# Tuning a minibinder against ThiS

The target is the thiamine biosynthesis protein ThiS, from a Gammaproteobacteria bacterium: MVLVEFTPNLEKHLACPTQEVEGSSVREVLQACCEQNPELRSYILDDQNRIRKHIAVFVDGVIITDKIQQSDKVKDKSVVYVAQALSGG

The starting binder is a 78-residue minibinder: PSEDELFRQVDAALAELVLYPFGKRIHLSKKTAVGFLNVVLDELKNRGVSDKVIKSLYKRGVAAIDRHLKRMEELANQ

In silico complex, binder last:
Amino acid sequence: MVLVEFTPNLEKHLACPTQEVEGSSVREVLQACCEQNPELRSYILDDQNRIRKHIAVFVDGVIITDKIQQSDKVKDKSVVYVAQALSGG
Amino acid sequence: PSEDELFRQVDAALAELVLYPFGKRIHLSKKTAVGFLNVVLDELKNRGVSDKVIKSLYKRGVAAIDRHLKRMEELANQ
């Protein structure tokens, strides 16, 4: 299982509790989160399923390098942290 | 918004990133925190913030990252 945590700034606008999901890549993990919480999808992904520019994703404290294919690997018991860079403008 | 208002938004996002995971023992490198700062600044640039202000916010943001990381390290070493 992979633990997925969201910043409190995201929680101001969306109920996004910490989730545990299966997956071996960032893409699989994020898709699983969006299946459990469909409202999350529009906040973190665009209509081409790319991670939005204002969203940062971290795996075990390291920012991912591939927002398009999201191929970064995750391990059992990894922590994925999803952060919104800005809440408003 | 003024540069100081923009910096407050940047600083809040950096503090949230660096300090919030503290109790969960997720350690972020300075390189990773700067990477996040660049994500924040790219969004501000997309919203029309001038390059001059972006450069100022970067310098201030790196200094803020240093302060937040130092505080986290001090708490971890108690």
């Amino acid at each position: 299982m992979v633990l997925v945590e969201f910043t409190p700034n995201l929680e101001k606008h969306l109920a996004c509790p910490t989730q545990e999901v299966e997956g071996s890549s960032v893409r699989e993990v994020l898709q699983a989160c969006c299946e459990q919480n469909p409202e999350l999808r529009s906040y973190i992904l665009d209509d081409q399923n790319r991670i939005r520019k204002h969203i940062a994703v971290f795996v075990d404290g390291v920012i991912i390098t591939d927002k398009i294919q999201q191929s970064d690997k995750v391990k059992d018991k990894s922590v994925v942290y999803v952060a919104q860079a800005l809440s408003g403008g | 918004p003024s540069e100081d208002e923009l910096f407050r938004q940047v600083d809040a996002a950096l503090a949230e990133l660096v300090l919030y995971p503290f109790g969960k023992r997720i350690h972020l490198s300075k390189k990773t925190a700067v990477g996040f700062l660049n994500v924040v600044l790219d969004e501000l640039k997309n919203r029309g913030v001038s390059d001059k202000v972006i450069k100022s916010l970067y310098k201030r943001g790196v200094a803020a990252i240093d302060r937040h990381l130092k505080r986290m390290e001090e708490l971890a070493n108690q």

The site centres on a strand surface of the target that includes A56, F58, V79, Y81 and A83. Around it lie P8, the loop from D60 to I63, and the C-terminal tail with A85 and L86. The binder covers this with two helices and their connecting loop. All structures here are models, so every effect on binding is a prediction. Each round is built on, and compared with, the best design up to that point: the working design.

## Round 1: position 32

With T to N at position 32, in helix 2, the interface is predicted to bind better. The threonine rests against the target's F58, whereas the asparagine lies along V62 and hydrogen-bonds to the backbone of G61 and I63. An amide suits exposed loop backbone, which probably explains the gain. The binder's L28 also picks up F58, while its E16 loses T7 and its Y20 loses Y81. N32 is carried forward.

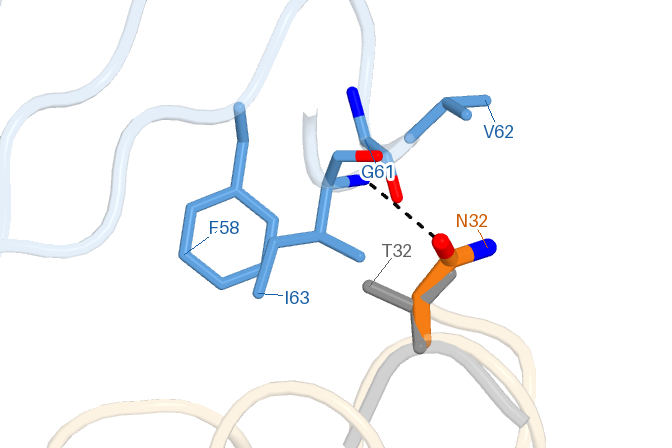
T to N at position 32 near F58, G61, V62 and I63, with the old side chain gray, the new one orange and target residues blue. Throughout, dashed lines are the polar contacts of just the one model drawn; the text follows the consensus of the predictions, so the two can differ.

## Round 2: position 16

Substituting E to V at position 16, in helix 1, is expected to weaken recognition. The glutamate lies against the target's P8, which the shorter valine only grazes. Lost reach or lost polarity could be responsible, and renewed contact between the binder's Y20 and the target's Y81 does not compensate. E16 stays.

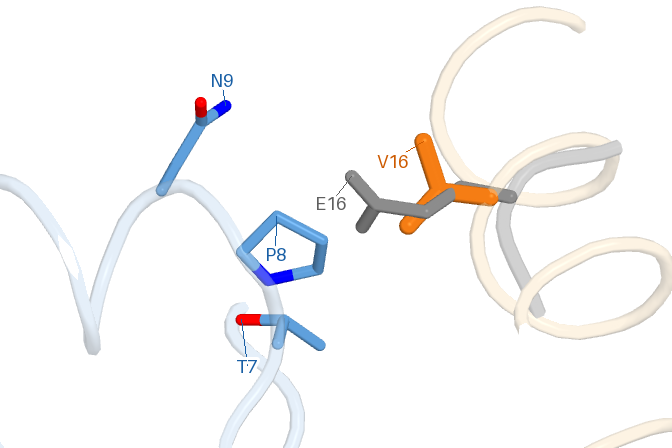
E to V at position 16, beside the target's T7, P8 and N9.

## Round 3: positions 16 and 39

The predicted effect of E to D at position 16 with V to Y at position 39 is a large reduction in binding. The aspartate trades the target's P8 for hydrogen bonds to T7 and the N9 backbone. The tyrosine leaves the valine's partners, H54 and A56, to reach A85 and hydrogen-bond to K67. Elsewhere, the binder's Y20 gains E5 and Y81, and its F22 loses Y81. The new hydrogen bonds may not repay the lost packing, but neither substitution can be blamed alone. Both are dropped.

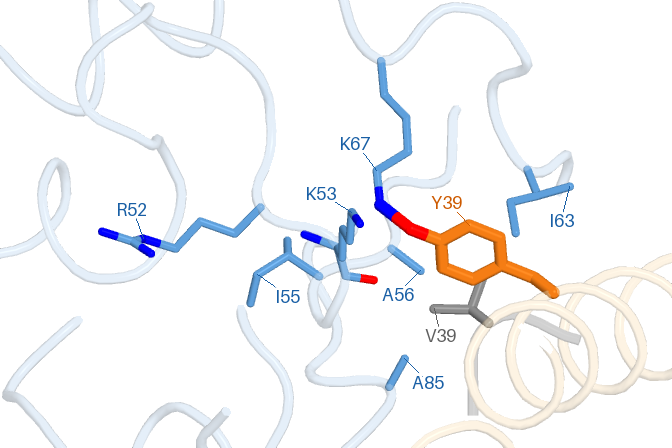
V to Y at position 39, among target residues including A56, K67 and A85.

## Round 4: position 40

The computed effect of V to I at position 40 is about neutral. Both side chains sit against the target's A85 and L86, and the extra methylene finds no new partner. V40 stays.

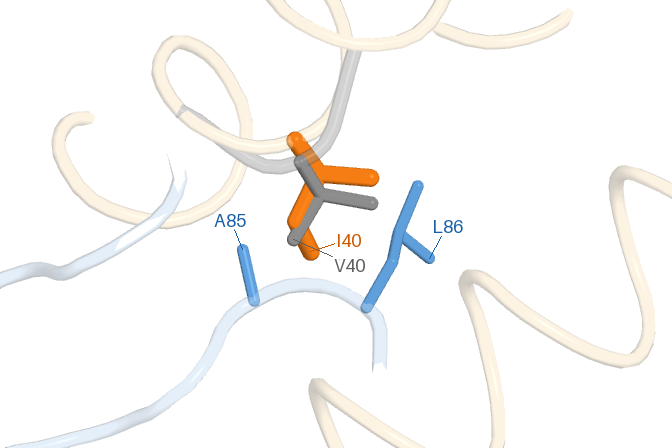
V to I at position 40, against the target's A85 and L86.

## Round 5: position 16

E to F at position 16 gives a worse predicted binder. The ring keeps the glutamate's contact with the target's P8, so the contacts do not explain the loss. Taken with the valine result, this suggests that this edge of the site prefers a polar side chain. E16 is retained.

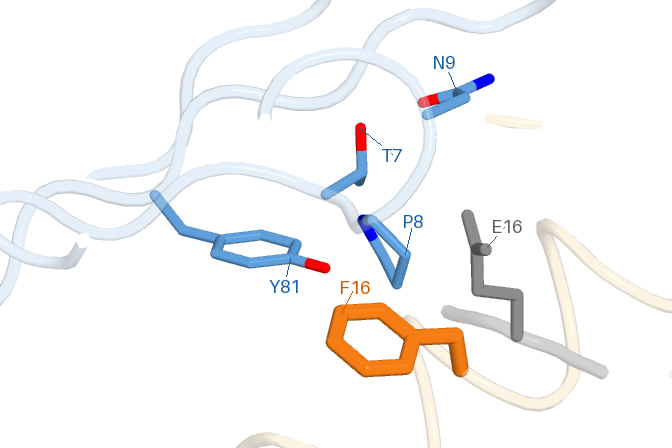
E to F at position 16, with the target's T7, P8, N9 and Y81.

## Round 6: position 9

The variant with Q to V at position 9 is predicted to bind much as before. Either residue only brushes the target's L86, probably too lightly for added hydrophobicity to matter. Q9 stays.

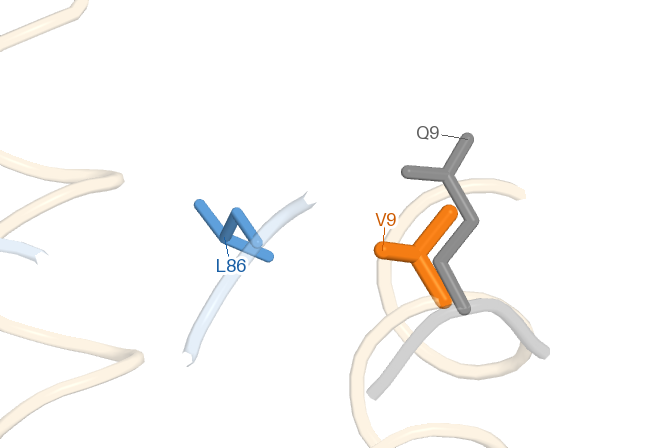
Q to V at position 9, near the target's L86.

## Round 7: positions 22 and 36

With F to Y at position 22 and F to L at position 36, predicted recognition deteriorates sharply. In the working design, F22 meets the target's Y81, and F36 spans A56, F58 and A85. The variant cannot be placed reliably on the target, so there are no new contacts to read, and this round cannot separate the substitutions. Neither is kept.

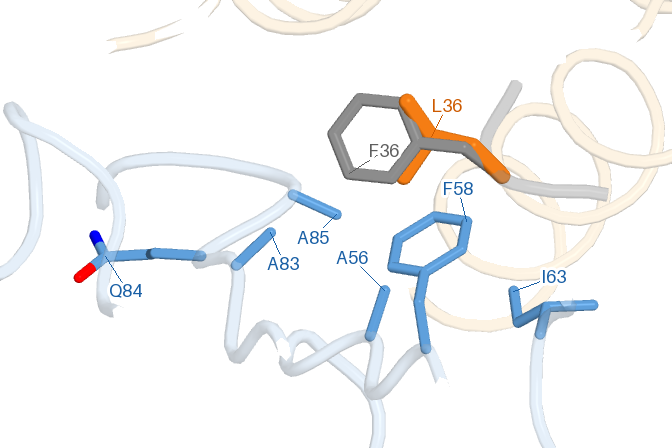
F to L at position 36, with target residues including A56, F58 and A85.

## Round 8: position 36

The effect of F to L at position 36 alone is a large drop in predicted binding. Again no dependable complex emerges, so this substitution is enough to account for the previous round, and the effect of tyrosine at 22 remains unknown. The target's small A56 and A85 leave room beside F58 that a flat ring presumably fills better than leucine. F36 stays.

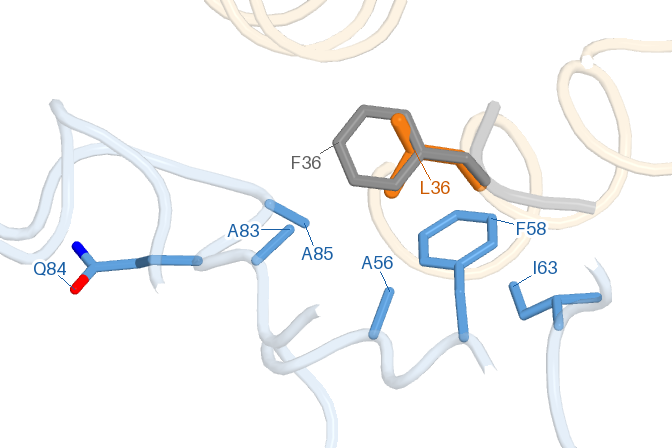
F to L at position 36 as a single substitution, near the target's A56, F58, A83 and A85.

## Round 9: position 28

Modelled binding is essentially unchanged by L to V at position 28, in the binder's loop. Leucine's contact with the target's F58 gives way to glancing contacts with F58 and G61. Meanwhile the binder's E16 regains T7 and its I26 reaches Y81, perhaps offsetting the looser fit. L28 remains.

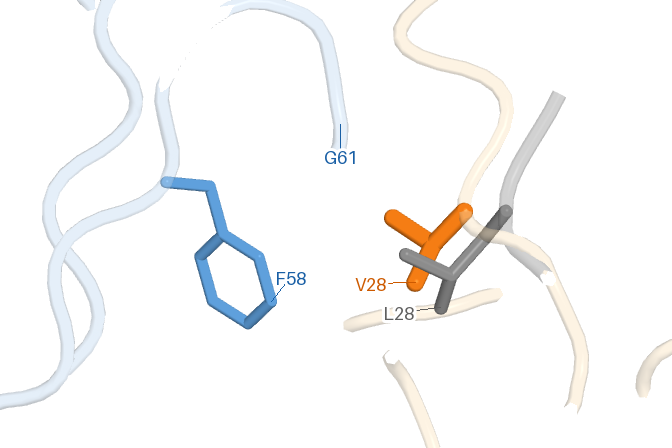
L to V at position 28, beside the target's F58 and G61.

## Round 10: positions 28 and 46

L to I at position 28 with N to R at position 46 makes a better predicted binder. Isoleucine holds the target's F58 and adds G61. Arginine lies against K53, where asparagine had no consistent partner; both residues are positive, so this is presumably contact between their long aliphatic stems. The binder's Y20 also recovers Y81. The gain cannot be divided between the substitutions, and both enter the working design.

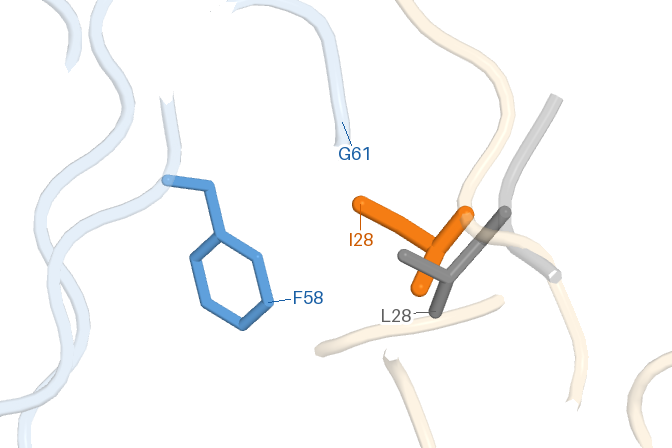
L to I at position 28, beside the target's F58 and G61.

## Round 11: positions 28 and 47

With I to A at position 28 and R to K at position 47, the interface is predicted to bind far worse. I28 had covered the target's F58 and G61, and R47 had flanked L86, but the variant has no trustworthy docked position. Alanine removes most of a hydrophobic side chain, and lysine keeps the charge without the flat guanidinium group. Either could matter, and both are discarded.

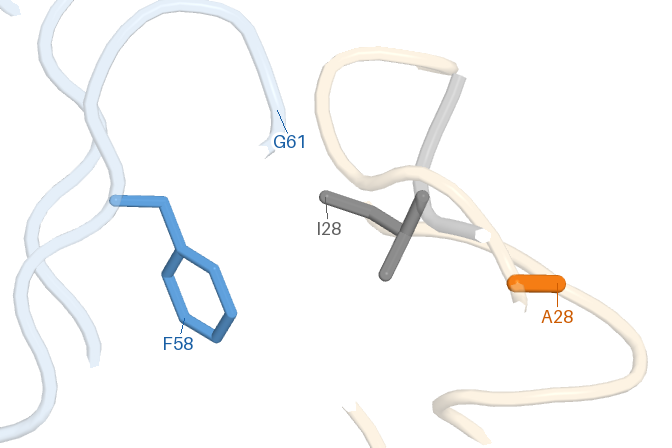
I to A at position 28, with the target's F58 and G61.

## Round 12: positions 17 and 43

Making L to K at position 17 together with E to V at position 43 is expected to impair recognition severely. L17 normally sits against the target's F58 and Y81, and E43 against H54 and L86; the model now leaves the binding mode uncertain. Putting a charge on that aromatic surface is a plausible cause, though shortening residue 43 may contribute. Neither is adopted.

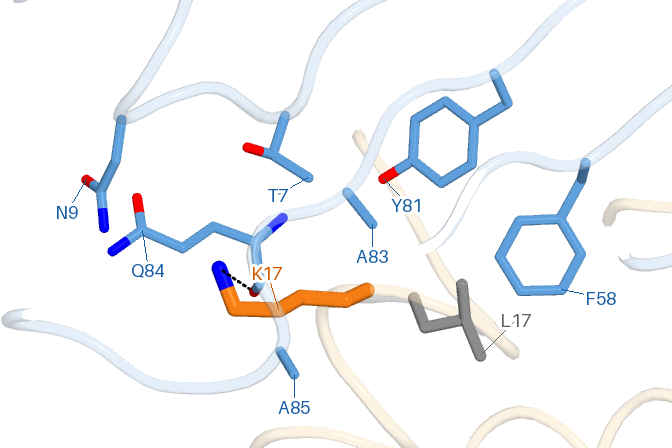
L to K at position 17, facing target residues including F58, Y81 and A83.

## Round 13: position 40

The effect of V to I at position 40, now on the updated working design, is again predicted to be neutral. Isoleucine meets the target's A85 and L86 just as valine does, so either branched side chain seems adequate. V40 is retained.

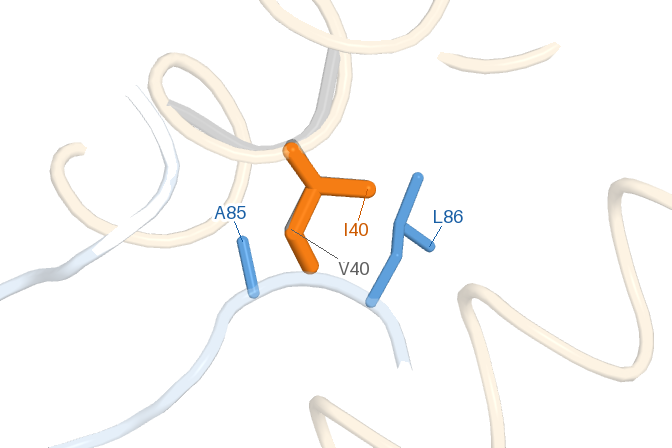
V to I at position 40 in the updated design, with the target's A85 and L86.

## Round 14: position 25

Computed binding stays comparable after R to K at position 25, in the loop. The arginine forms a salt bridge with the target's E5, while the lysine finds no lasting partner. The bridge seems to contribute little, as is common for ion pairs near solvent. R25 stays.

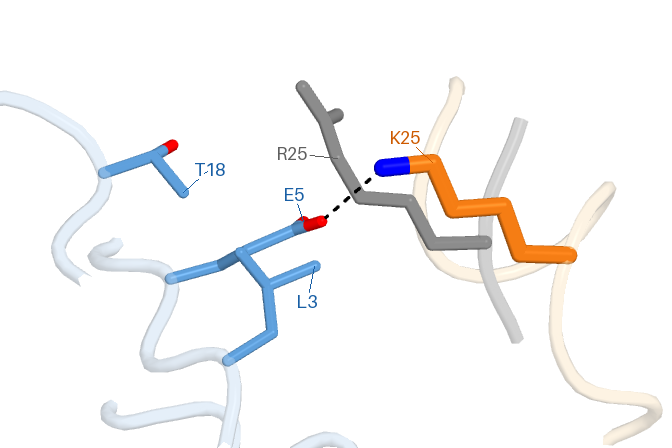
R to K at position 25, near the target's L3, E5 and T18.

## Round 15: position 44

L to W at position 44 yields a much worse predicted binder. Tryptophan still contacts the target's L86, and the binder's R47 gains a hydrogen bond to the G89 backbone. R25 loses its bridge to E5, but the previous round makes that an unlikely cause. The contacts leave the drop unexplained; the indole may be too bulky here. L44 stays.

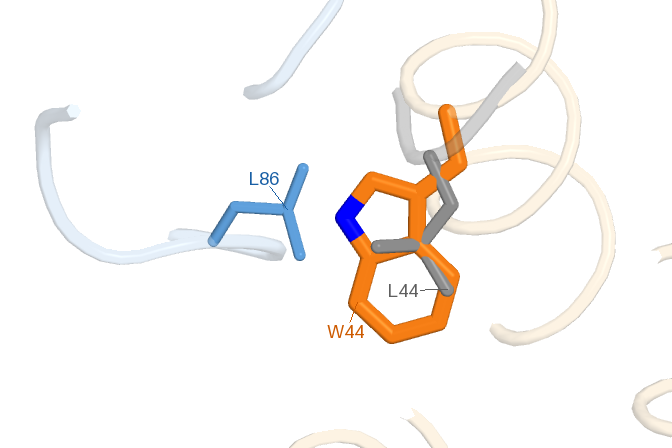
L to W at position 44, against the target's L86.

## Round 16: position 25

For R to Q at position 25, the interface is predicted to bind about equally well. Glutamine gives up both the positive charge and the bridge to the target's E5, reinforcing the inference that this pairing is dispensable. The working design keeps R25.

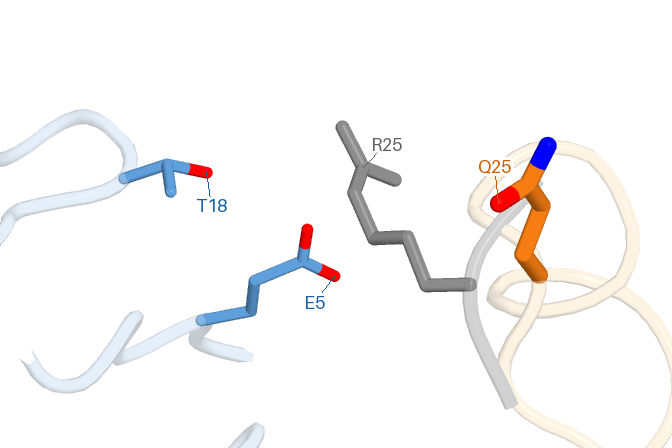
R to Q at position 25, near the target's E5 and T18.

## Round 17: position 21

With P to F at position 21, predicted recognition improves greatly. Proline only skims the target's Y81, whereas phenylalanine lies against F58, G61 and Y81. The ring probably covers aromatic surface that was underused, and replacing proline may also relax helix 1.

The neighbours adjust. The binder's Y20 leaves P8 to lie against E5 and hydrogen-bond to it, R25 releases E5, and I28 loses G61. F21 joins the working design.

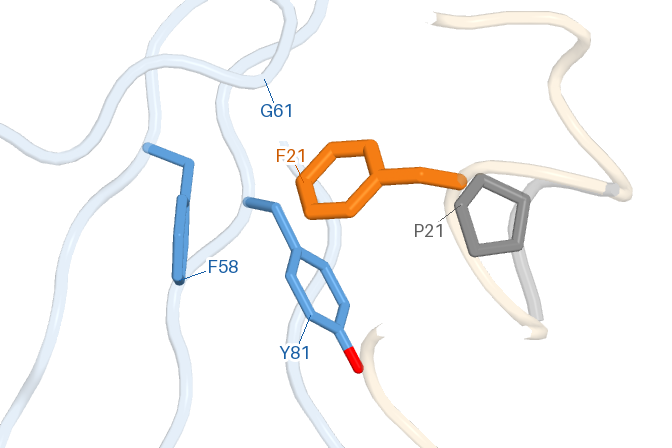
P to F at position 21 with the target's F58, G61 and Y81, the old binder superimposed on the new pose.

## Round 18: positions 21 and 43

The effect of F to L at position 21 with E to D at position 43 is a steep fall in predicted binding. Leucine loses the target's F58 and Y81 and only grazes G61, while aspartate keeps H54 but no longer reaches L86. The loss fits the value of a ring at 21, although the shorter acid may share responsibility. Both are rejected.

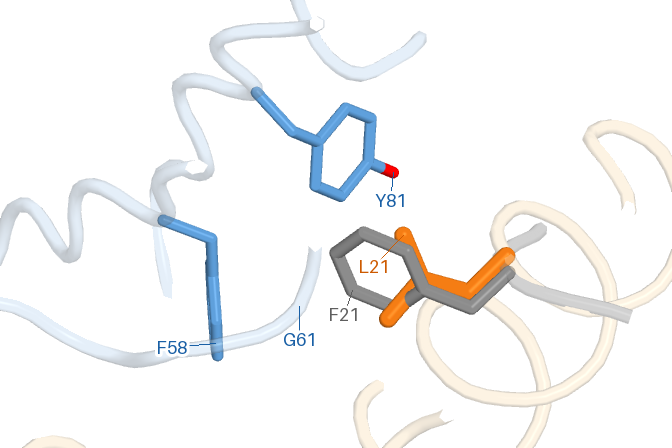
F to L at position 21, with the target's F58, G61 and Y81.

## The final design

The best design overall comes from round 17: PSEDELFRQVDAALAELVLYFFGKRIHISKKNAVGFLNVVLDELKRRGVSDKVIKSLYKRGVAAIDRHLKRMEELANQ

It carries P to F at position 21, L to I at position 28, T to N at position 32 and N to R at position 46. Its interface is modelled with confidence, and it is predicted to bind far better than the start.

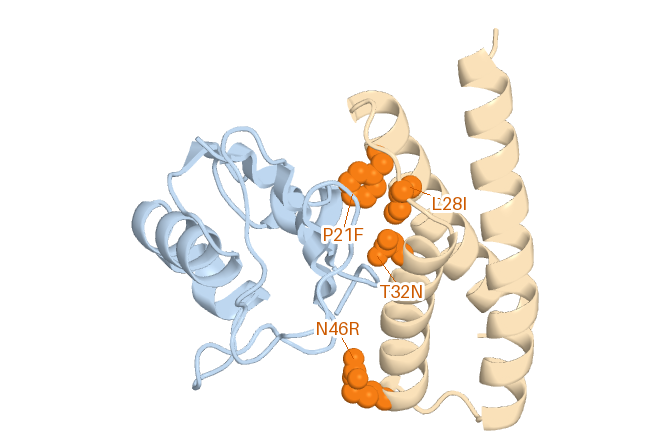
The final complex, with the target pale blue, the binder pale orange and side chains that differ from the start as orange spheres.

## What ThiS wants from a binder

The predictions favor aromatic cover around the target's F58, with the binder's F21 toward Y81 and G61, and its F36 over A56, A83 and A85. L17 belongs to the same hydrophobic patch, though it was only changed in a pair. Beside this patch, they favor an amide at binder position 32 to hydrogen-bond with the target's loop backbone.

Around the target's A85 and L86, moderate aliphatic side chains suit the models: valine or isoleucine at 40 and leucine at 44, flanked by the long E43 and R47. At the edges, glutamate is preferred at 16, while positions 9 and 25 tolerate the substitutions tried. I28 and R46 are supported only as a pair.

The predictions argue against leucine at 36, tryptophan at 44, and valine or phenylalanine at 16. Lysine at 17, leucine at 21, alanine at 28 and tyrosine at 39 are also suspect, though each was tested only alongside another substitution.